# Substitutions in a minibinder directed at bacterial ATPase P

The target is a bacterial protein annotated as ATPase P, and the chain studied here may represent a single domain of it. The binder is a miniprotein of 65 residues.

Target sequence: MIQLNIPGNADAVIKNVVFDMNGTIAEDGIITDSVVQLLNELSKKVNIYVITSDTFGTASESVKDLIKCKLYIIKGKNSAEKKKDIVYKLGYSETVVIGNGHNDYAMFKQGFIGIGIMGVEGLSLKAALHCDIIIGKIEDAINLLLKPKRLIATLRY

Starting binder sequence: GLRLNLPDGKEGIVVEEHGLPWIRFLYKGRQHELLVLDYDKLSDDEVEEIAREYFSSVKRAVDRR

Structure prediction before any mutation:
Amino acid sequence: MIQLNIPGNADAVIKNVVFDMNGTIAEDGIITDSVVQLLNELSKKVNIYVITSDTFGTASESVKDLIKCKLYIIKGKNSAEKKKDIVYKLGYSETVVIGNGHNDYAMFKQGFIGIGIMGVEGLSLKAALHCDIIIGKIEDAINLLLKPKRLIATLRY
Amino acid sequence: GLRLNLPDGKEGIVVEEHGLPWIRFLYKGRQHELLVLDYDKLSDDEVEEIAREYFSSVKRAVDRR
Repeated sequence: MIQLNIPGNADAVIKNVVFDMNGTIAEDGIITDSVVQLLNELSKKVNIYVITSDTFGTASESVKDLIKCKLYIIKGKNSAEKKKDIVYKLGYSETVVIGNGHNDYAMFKQGFIGIGIMGVEGLSLKAALHCDIIIGKIEDAINLLLKPKRLIATLRY
Repeated sequence: GLRLNLPDGKEGIVVEEHGLPWIRFLYKGRQHELLVLDYDKLSDDEVEEIAREYFSSVKRAVDRR
């Protein structure tokens, strides 16, 4: 778990981190070695959940082979509501959500902290409206959690 | 939870965590887990088929290395 003491806010404990895969941890279908390493370092502190619509492909194989996480596959209609429902059931007040896509807007509204990734695929404006923080590189977003003083500095009053 | 017969004589299980049903199995020393959406609408045979497909996908990913 990660303890957060944010001045101007109630103390919080982070137990879960939910990542969308494509456009968030994966770029052009690839999860880089540095991202794999950071995710596995983070997995020592929190439960990592990865969302994907891809069952086959290089990034999906990296998740299955290299990253200590729990996987869920979402296809079809109502993907945004499905993501939100999972975040709710995990314990939404203890869950950080990280994504870039239009379908992430509902889980951003649900999670304790929302981090939008404005990377090579961009960040949906609808999703961005419900984020607490926007970060350009996924490595920097993961490091907000590994080095929580950075996260606290951004969110404090 | 529901026990699952996987390829190559391997076994899996469905476990509930946070009110969510997960297929869980070990492959080459590592635990793998898949969320089963709509679990309450699936037969045991349908869940096992999902688990067998996921296991085969994990095996391909791991063995490719």

The site centres on a target strand running from Lys70 to Ile73, which offers both backbone hydrogen bonds and side-chain packing. One flanking helix carries Phe56, Glu61 and Lys64, and another carries Lys82, Ile86, Lys89 and Leu90. All structures and effects on binding described here come from computation rather than experiment.

In the starting design, the binder's fourth strand pairs with the backbone of target Leu71 through Glu33 and Leu35. Binder Glu17 and Glu33 form salt bridges with target Lys70, while the binder's helix lies against target Glu61 and Lys64.

## Round 1: L26N and E33D

Much tighter binding is computed for L26N with E33D. Binder Asp33 keeps the glutamate's packing and salt bridge with target Lys70, and its backbone hydrogen bond to Leu71. Position 26, on the binder's third strand, has no steady target contact as either residue. Elsewhere, binder Leu37 gains packing against target Lys82 and binder Tyr54 against Ile73, while binder Arg30 loses its packing against Leu66. The shorter acid may let the surfaces settle together, but neither substitution can be credited alone. Both are carried forward.

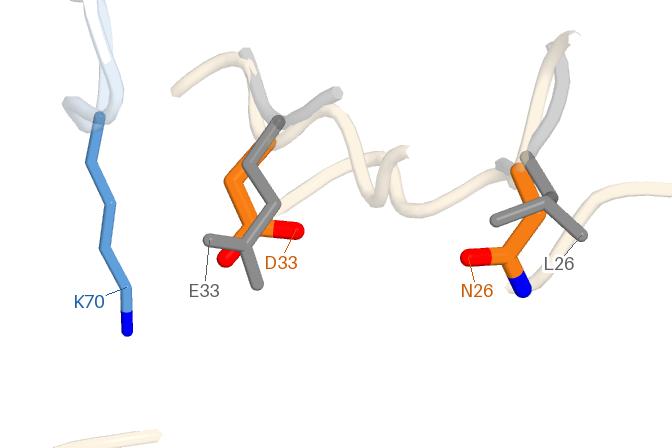
E33D and L26N with target Lys70; old side chains are gray, new ones orange and target residues blue. Here and below, any dashes link polar atoms that lie close in one sampled model; the description keeps to bonds found in a majority of the models.

## Round 2: H18Y and W22L

With H18Y and W22L, the binder is predicted to fall far short of the best design so far. Beforehand, its loop residue His18 rests against target Leu90, and Trp22 on the third strand covers target Tyr49 and Lys70. The variant cannot be placed reliably, so its contacts are unknown. Losing the broad indole surface is a plausible cause, although the larger ring at position 18 may contribute.

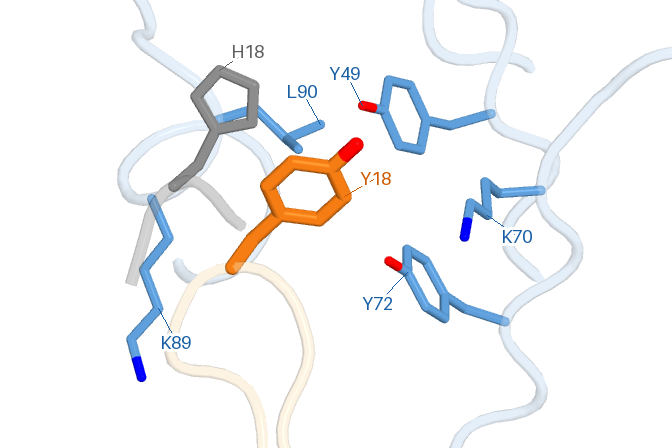
H18Y with target Tyr49, Lys70, Tyr72, Lys89 and Leu90.

## Round 3: L20V

If L20V is introduced, the prediction is a large impairment of binding. Leu20, on the binder's third strand, lies against target Lys89 and Leu90, whereas the valine variant yields no dependable complex. Valine is shorter and branches next to the backbone, so it may fail to reach this helix.

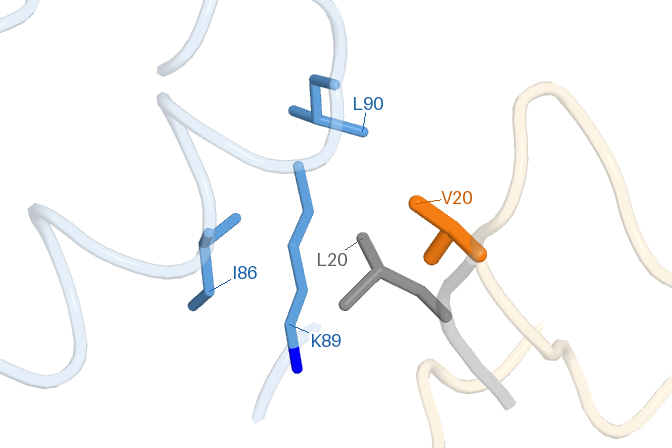
L20V with target Ile86, Lys89 and Leu90.

## Round 4: H32F and S57A

Computed binding is much weaker for H32F with S57A. His32, on the binder's fourth strand, only grazes target Lys64, while Ser57 on the binder's helix forms a hydrogen bond to it. An alanine side chain cannot make that bond, but with two changes and no trustworthy structure, the cause stays open.

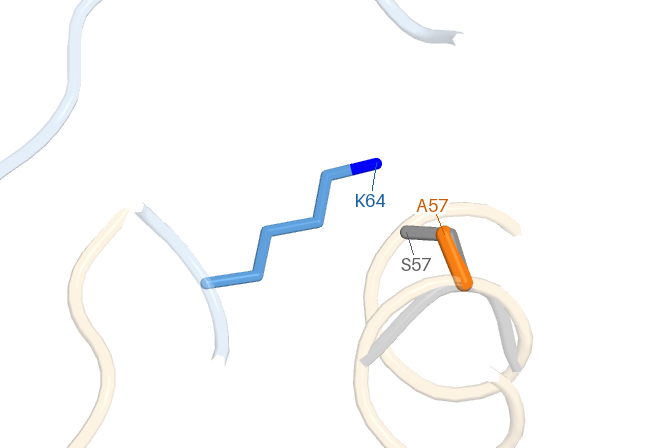
S57A with target Lys64, the variant superimposed on the earlier design's pose.

## Round 5: D33E and Y54L

Assessed together, D33E and Y54L give a binder expected to underperform the best design so far by a wide margin. Binder Asp33 engages target Lys70 and Leu71, and Tyr54 on the binder's helix contacts target Lys64, Leu71 and Ile73; the variant's placement is uncertain. D33E partly undoes the first round and Y54L removes an aromatic ring from the interface, so either could be costly.

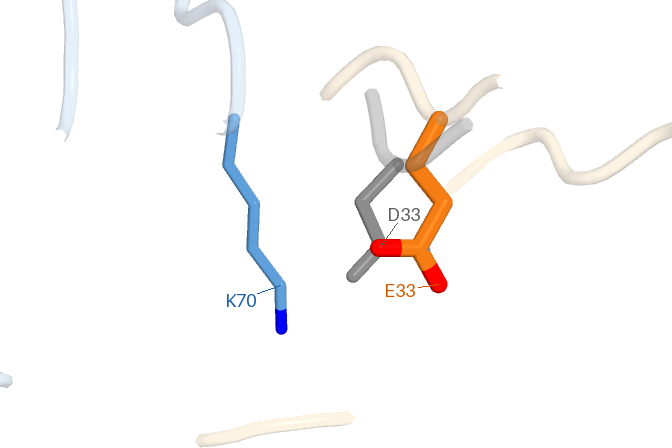
D33E with target Lys70.

## Round 6: E17D and L20N

Introducing E17D and L20N is predicted to impair binding severely. Glu17, on the binder's second strand, forms a salt bridge with target Lys70, and binder Leu20 contacts target Lys89 and Leu90. No reliable arrangement emerges for the variant. Aspartate may be too short for the bridge, and polar asparagine seems ill suited to a packing position where even valine is disfavoured.

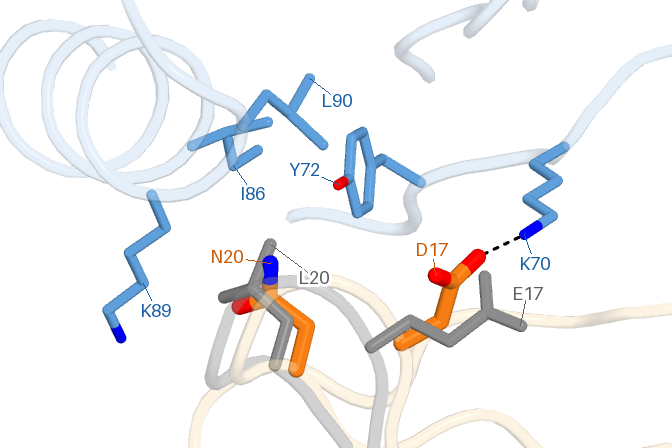
L20N and E17D with target Lys70, Tyr72, Ile86, Lys89 and Leu90.

## Round 7: H18N and R30K

For H18N with R30K, the calculation gives much weaker binding. Binder His18 contacts target Leu90, and Arg30 on the fourth strand forms hydrogen bonds to the backbone of target Asp65 and Ile67. Asparagine offers less packing surface and lysine fewer hydrogen-bond donors, but the variant's contacts are unresolved and the two effects cannot be separated here.

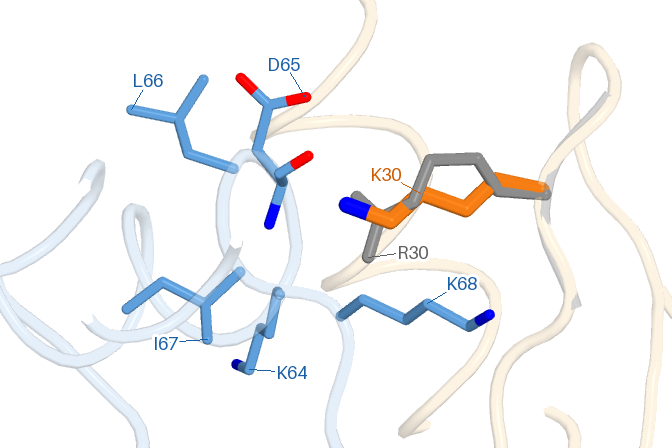
R30K with target Lys64 through Lys68, the variant overlaid on the earlier design's pose.

## Round 8: A61N

The A61N binder is predicted to perform far below the best design so far. Ala61, on the binder's helix, sits against target Glu61, and the asparagine variant has no well-defined binding mode. A larger, polar side chain may crowd this contact, and asparagine also favours helices less than alanine does.

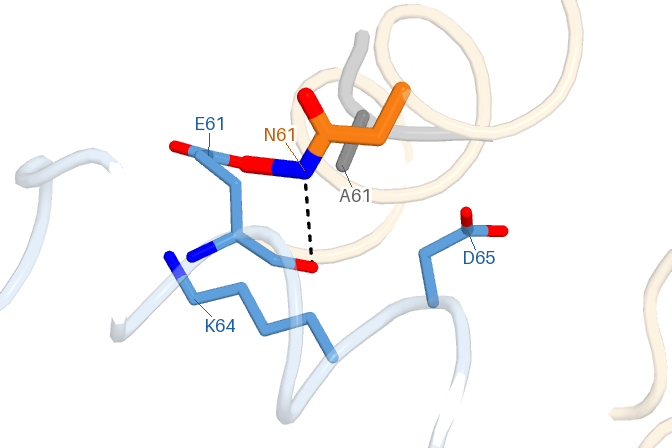
A61N with target Glu61, Lys64 and Asp65.

## Round 9: H32W

If H32W is introduced, binding is expected to improve greatly. Binder His32 makes only glancing contact with target Lys64, and tryptophan likewise just brushes Val63 and Lys64, so direct contacts do not explain the gain. Elsewhere, binder Leu34 and Ile50 now pack against target Phe56, and binder Leu20 reaches Ile86. Binder Arg30 loses its hydrogen bonds to target Asp65 and Ile67, and binder Asp33 its salt bridge with Lys70. The bulky ring may reseat the binder, trading polar contacts for hydrophobic burial. H32W is carried forward.

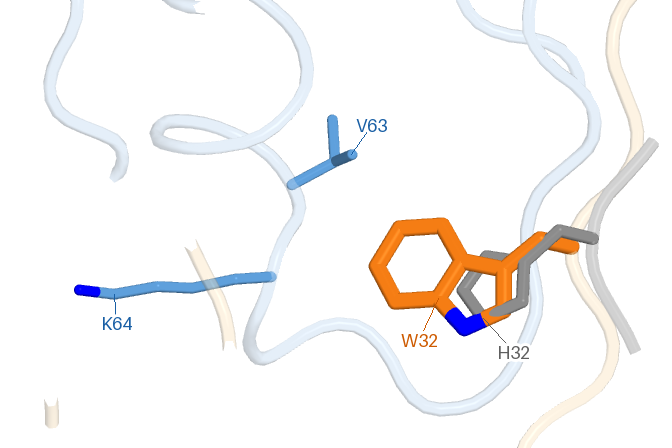
H32W with target Val63 and Lys64.

## Round 10: L37E

Tighter binding is computed for L37E. At this stage Leu37, in a binder loop, packs against target Tyr72. Glutamate keeps that contact and adds both packing and a salt bridge with target Lys82. Its methylene groups probably stand in for leucine while its carboxylate complements the nearby positive charge. L37E is retained.

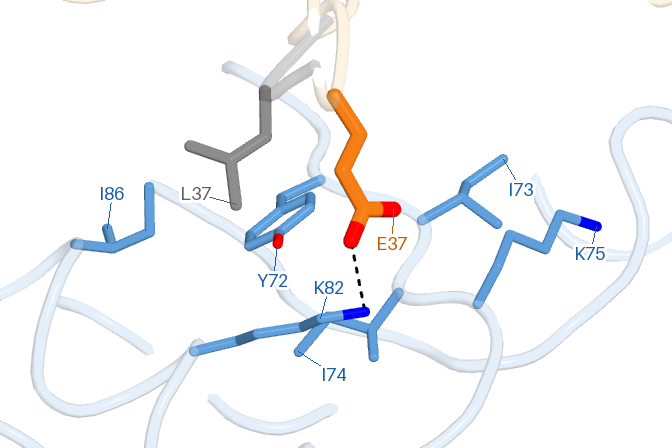
L37E with target Tyr72 through Lys75, Lys82 and Ile86.

## Round 11: Y54F

With Y54F, the binder is predicted to perform like the best design so far. Both rings at binder position 54 contact target Phe56 and Leu71, suggesting that the hydroxyl adds little. Binder Trp32 gains packing against target Val63 and Lys64, and binder Glu37 a hydrogen bond to Tyr72, while binder Leu35 loses contact with Ile86. Tyrosine stays.

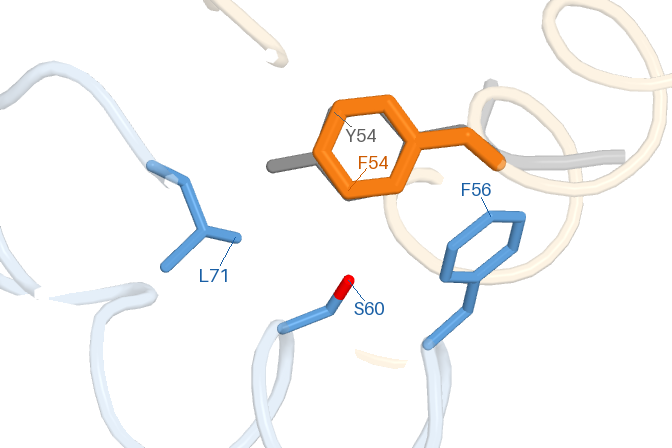
Y54F with target Phe56, Ser60 and Leu71.

## Round 12: R30K

If R30K is introduced alone, the prediction is essentially no change. Binder Arg30 now bonds to the backbone of target Leu66 and packs against Leu66 and Ile67. Lysine instead forms hydrogen bonds to the backbone of Val63 and Leu66, and binder Trp32 gains contact with target Lys64. Either long, basic donor appears adequate. This points toward H18N as the liability in round 7, although the surrounding design has since changed. Arginine is kept.

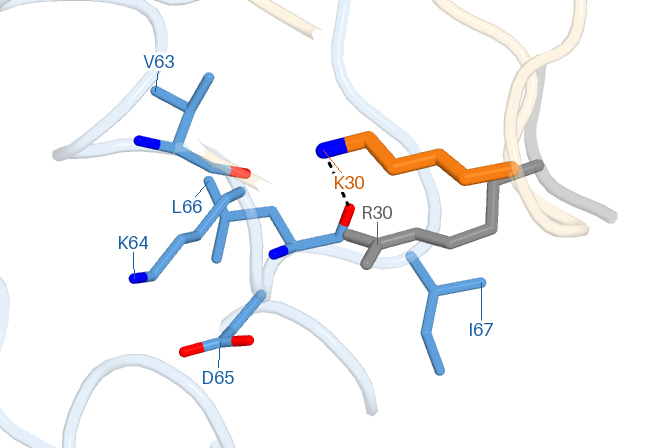
R30K with target Val63 through Ile67.

## Round 13: L20F

Computed binding is weaker for L20F. Phenylalanine contacts target Ile86 and Lys89 just as leucine does. Binder Leu35 loses its contact with Ile86, but that also happens with Y54F at no net cost, so the contacts leave the result unexplained. The rigid ring may simply fit less well, and leucine remains.

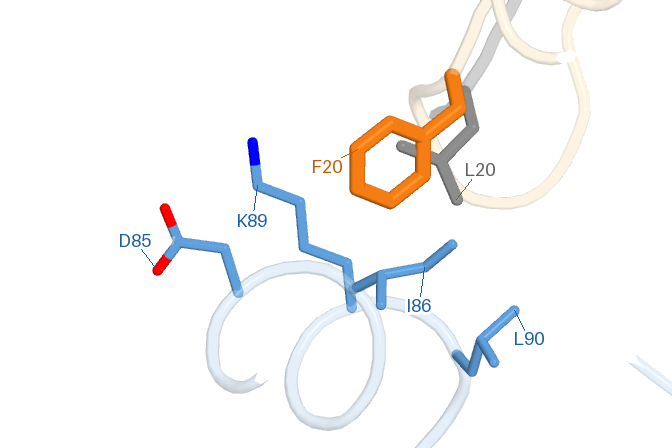
L20F with target Asp85, Ile86, Lys89 and Leu90.

## Round 14: L35I

The L35I binder is predicted to underperform the best design so far. On the binder's fourth strand, isoleucine preserves the backbone bond to target Leu71 and the packing against Tyr72, but no longer reaches Ile86. Branching beside the backbone may be awkward where the two strands meet. The substitution is dropped.

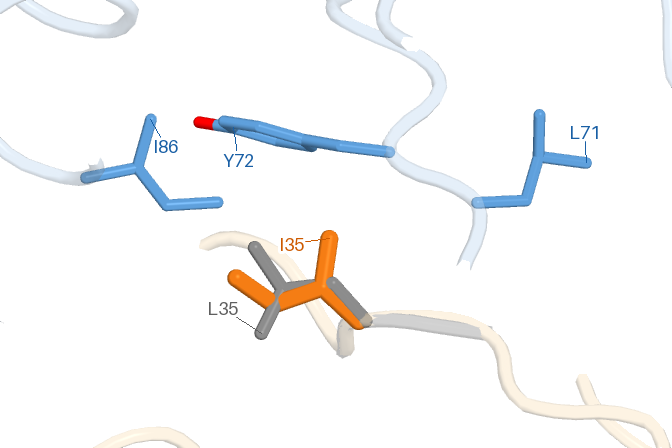
L35I with target Leu71, Tyr72 and Ile86.

## Round 15: I50S

Introducing I50S is expected to leave binding about the same. Ile50, on the binder's helix, packs against target Phe56, which serine scarcely reaches. The contact appears dispensable, perhaps because binder Leu34 and Tyr54 also cover that ring. The substitution is not adopted.

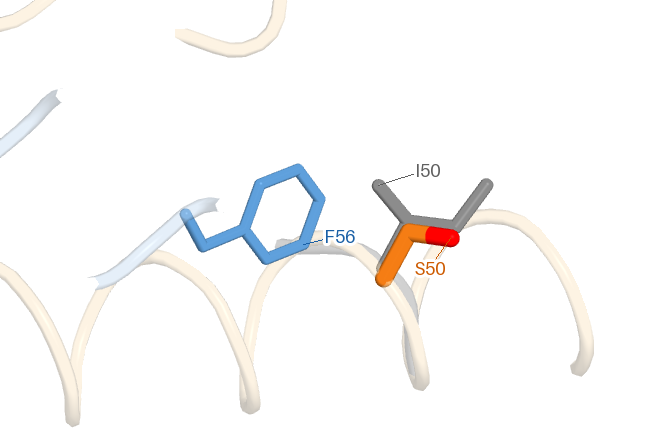
I50S with target Phe56.

## Round 16: L35A

Essentially unaltered binding is computed for L35A. Alanine keeps the contacts with target Leu71 and Tyr72, loses Ile86 and adds a backbone hydrogen bond to Ile73. Binder Glu37 also bonds to the Ile73 backbone and shifts its packing from target Tyr72 and Lys82 to Ile74 and Lys75, while binder Leu20 loses Ile86. Longer strand pairing may offset the lost packing. Leucine is kept.

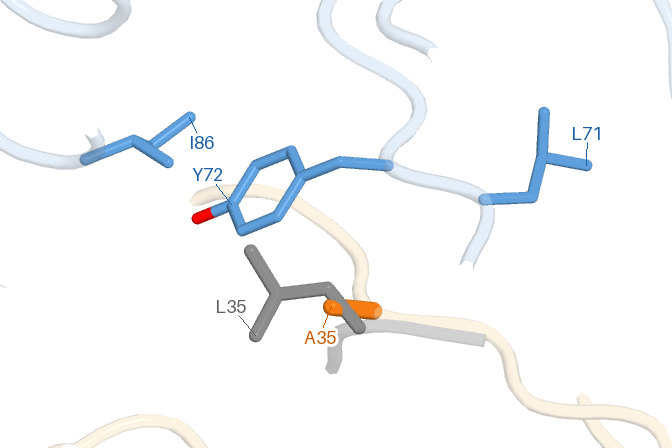
L35A with target Leu71, Tyr72 and Ile86.

## Round 17: L35M

With L35M, the binder's predicted performance roughly matches the best design so far. Methionine retains the backbone bond to target Leu71 and the packing against Tyr72, without contacting Ile86. All three replacements at binder position 35 lose Ile86, yet only isoleucine is penalised, which makes its branching the likelier problem. L35M is not carried forward.

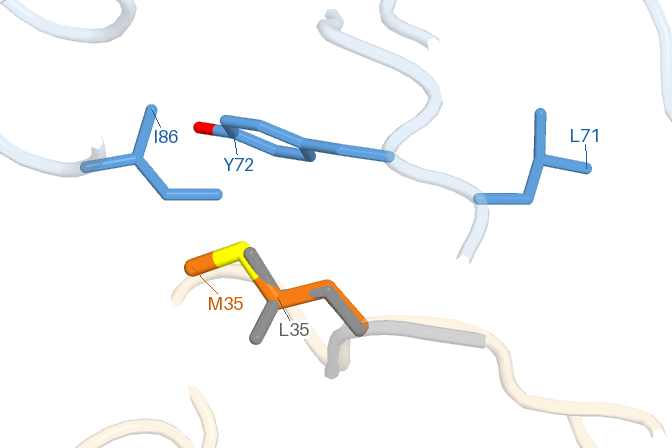
L35M with target Leu71, Tyr72 and Ile86.

## The resulting design and its interface

The best design overall carries L26N, H32W, E33D and L37E. It is predicted to bind far better than the starting design, with a confidently modelled interface.

Final binder sequence: GLRLNLPDGKEGIVVEEHGLPWIRFNYKGRQWDLLVEDYDKLSDDEVEEIAREYFSSVKRAVDRR

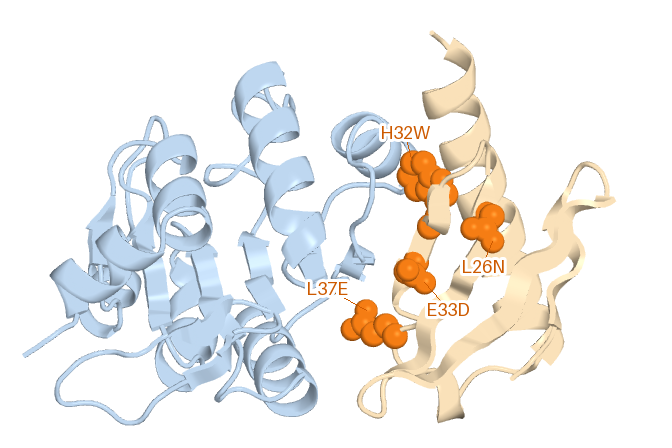
The final complex, with the target pale blue, the binder pale orange and side chains that differ from the start as orange spheres.

The predictions favour a binder that pairs a strand with target Leu71 through positions 33 and 35 and places acids near the target's lysines: Glu17 and Asp33 by Lys70, and Glu37 by Lys82. Nonpolar packing flanks this strand. Binder Leu34 and an aromatic ring at 54 cover target Phe56 and Leu71, while binder Leu20 meets Ile86 and Lys89. Tryptophan is favoured at binder position 32, apparently for an indirect effect, and either arginine or lysine serves at 30. Binder Glu17, His18, Trp22 and Ser57 seem worth keeping, though they are altered only in paired substitutions.

Binder position 50 tolerates serine, and position 35 accepts leucine, alanine or methionine. The predictions argue against isoleucine at 35, asparagine in place of the small Ala61, and a shorter or aromatic replacement for Leu20.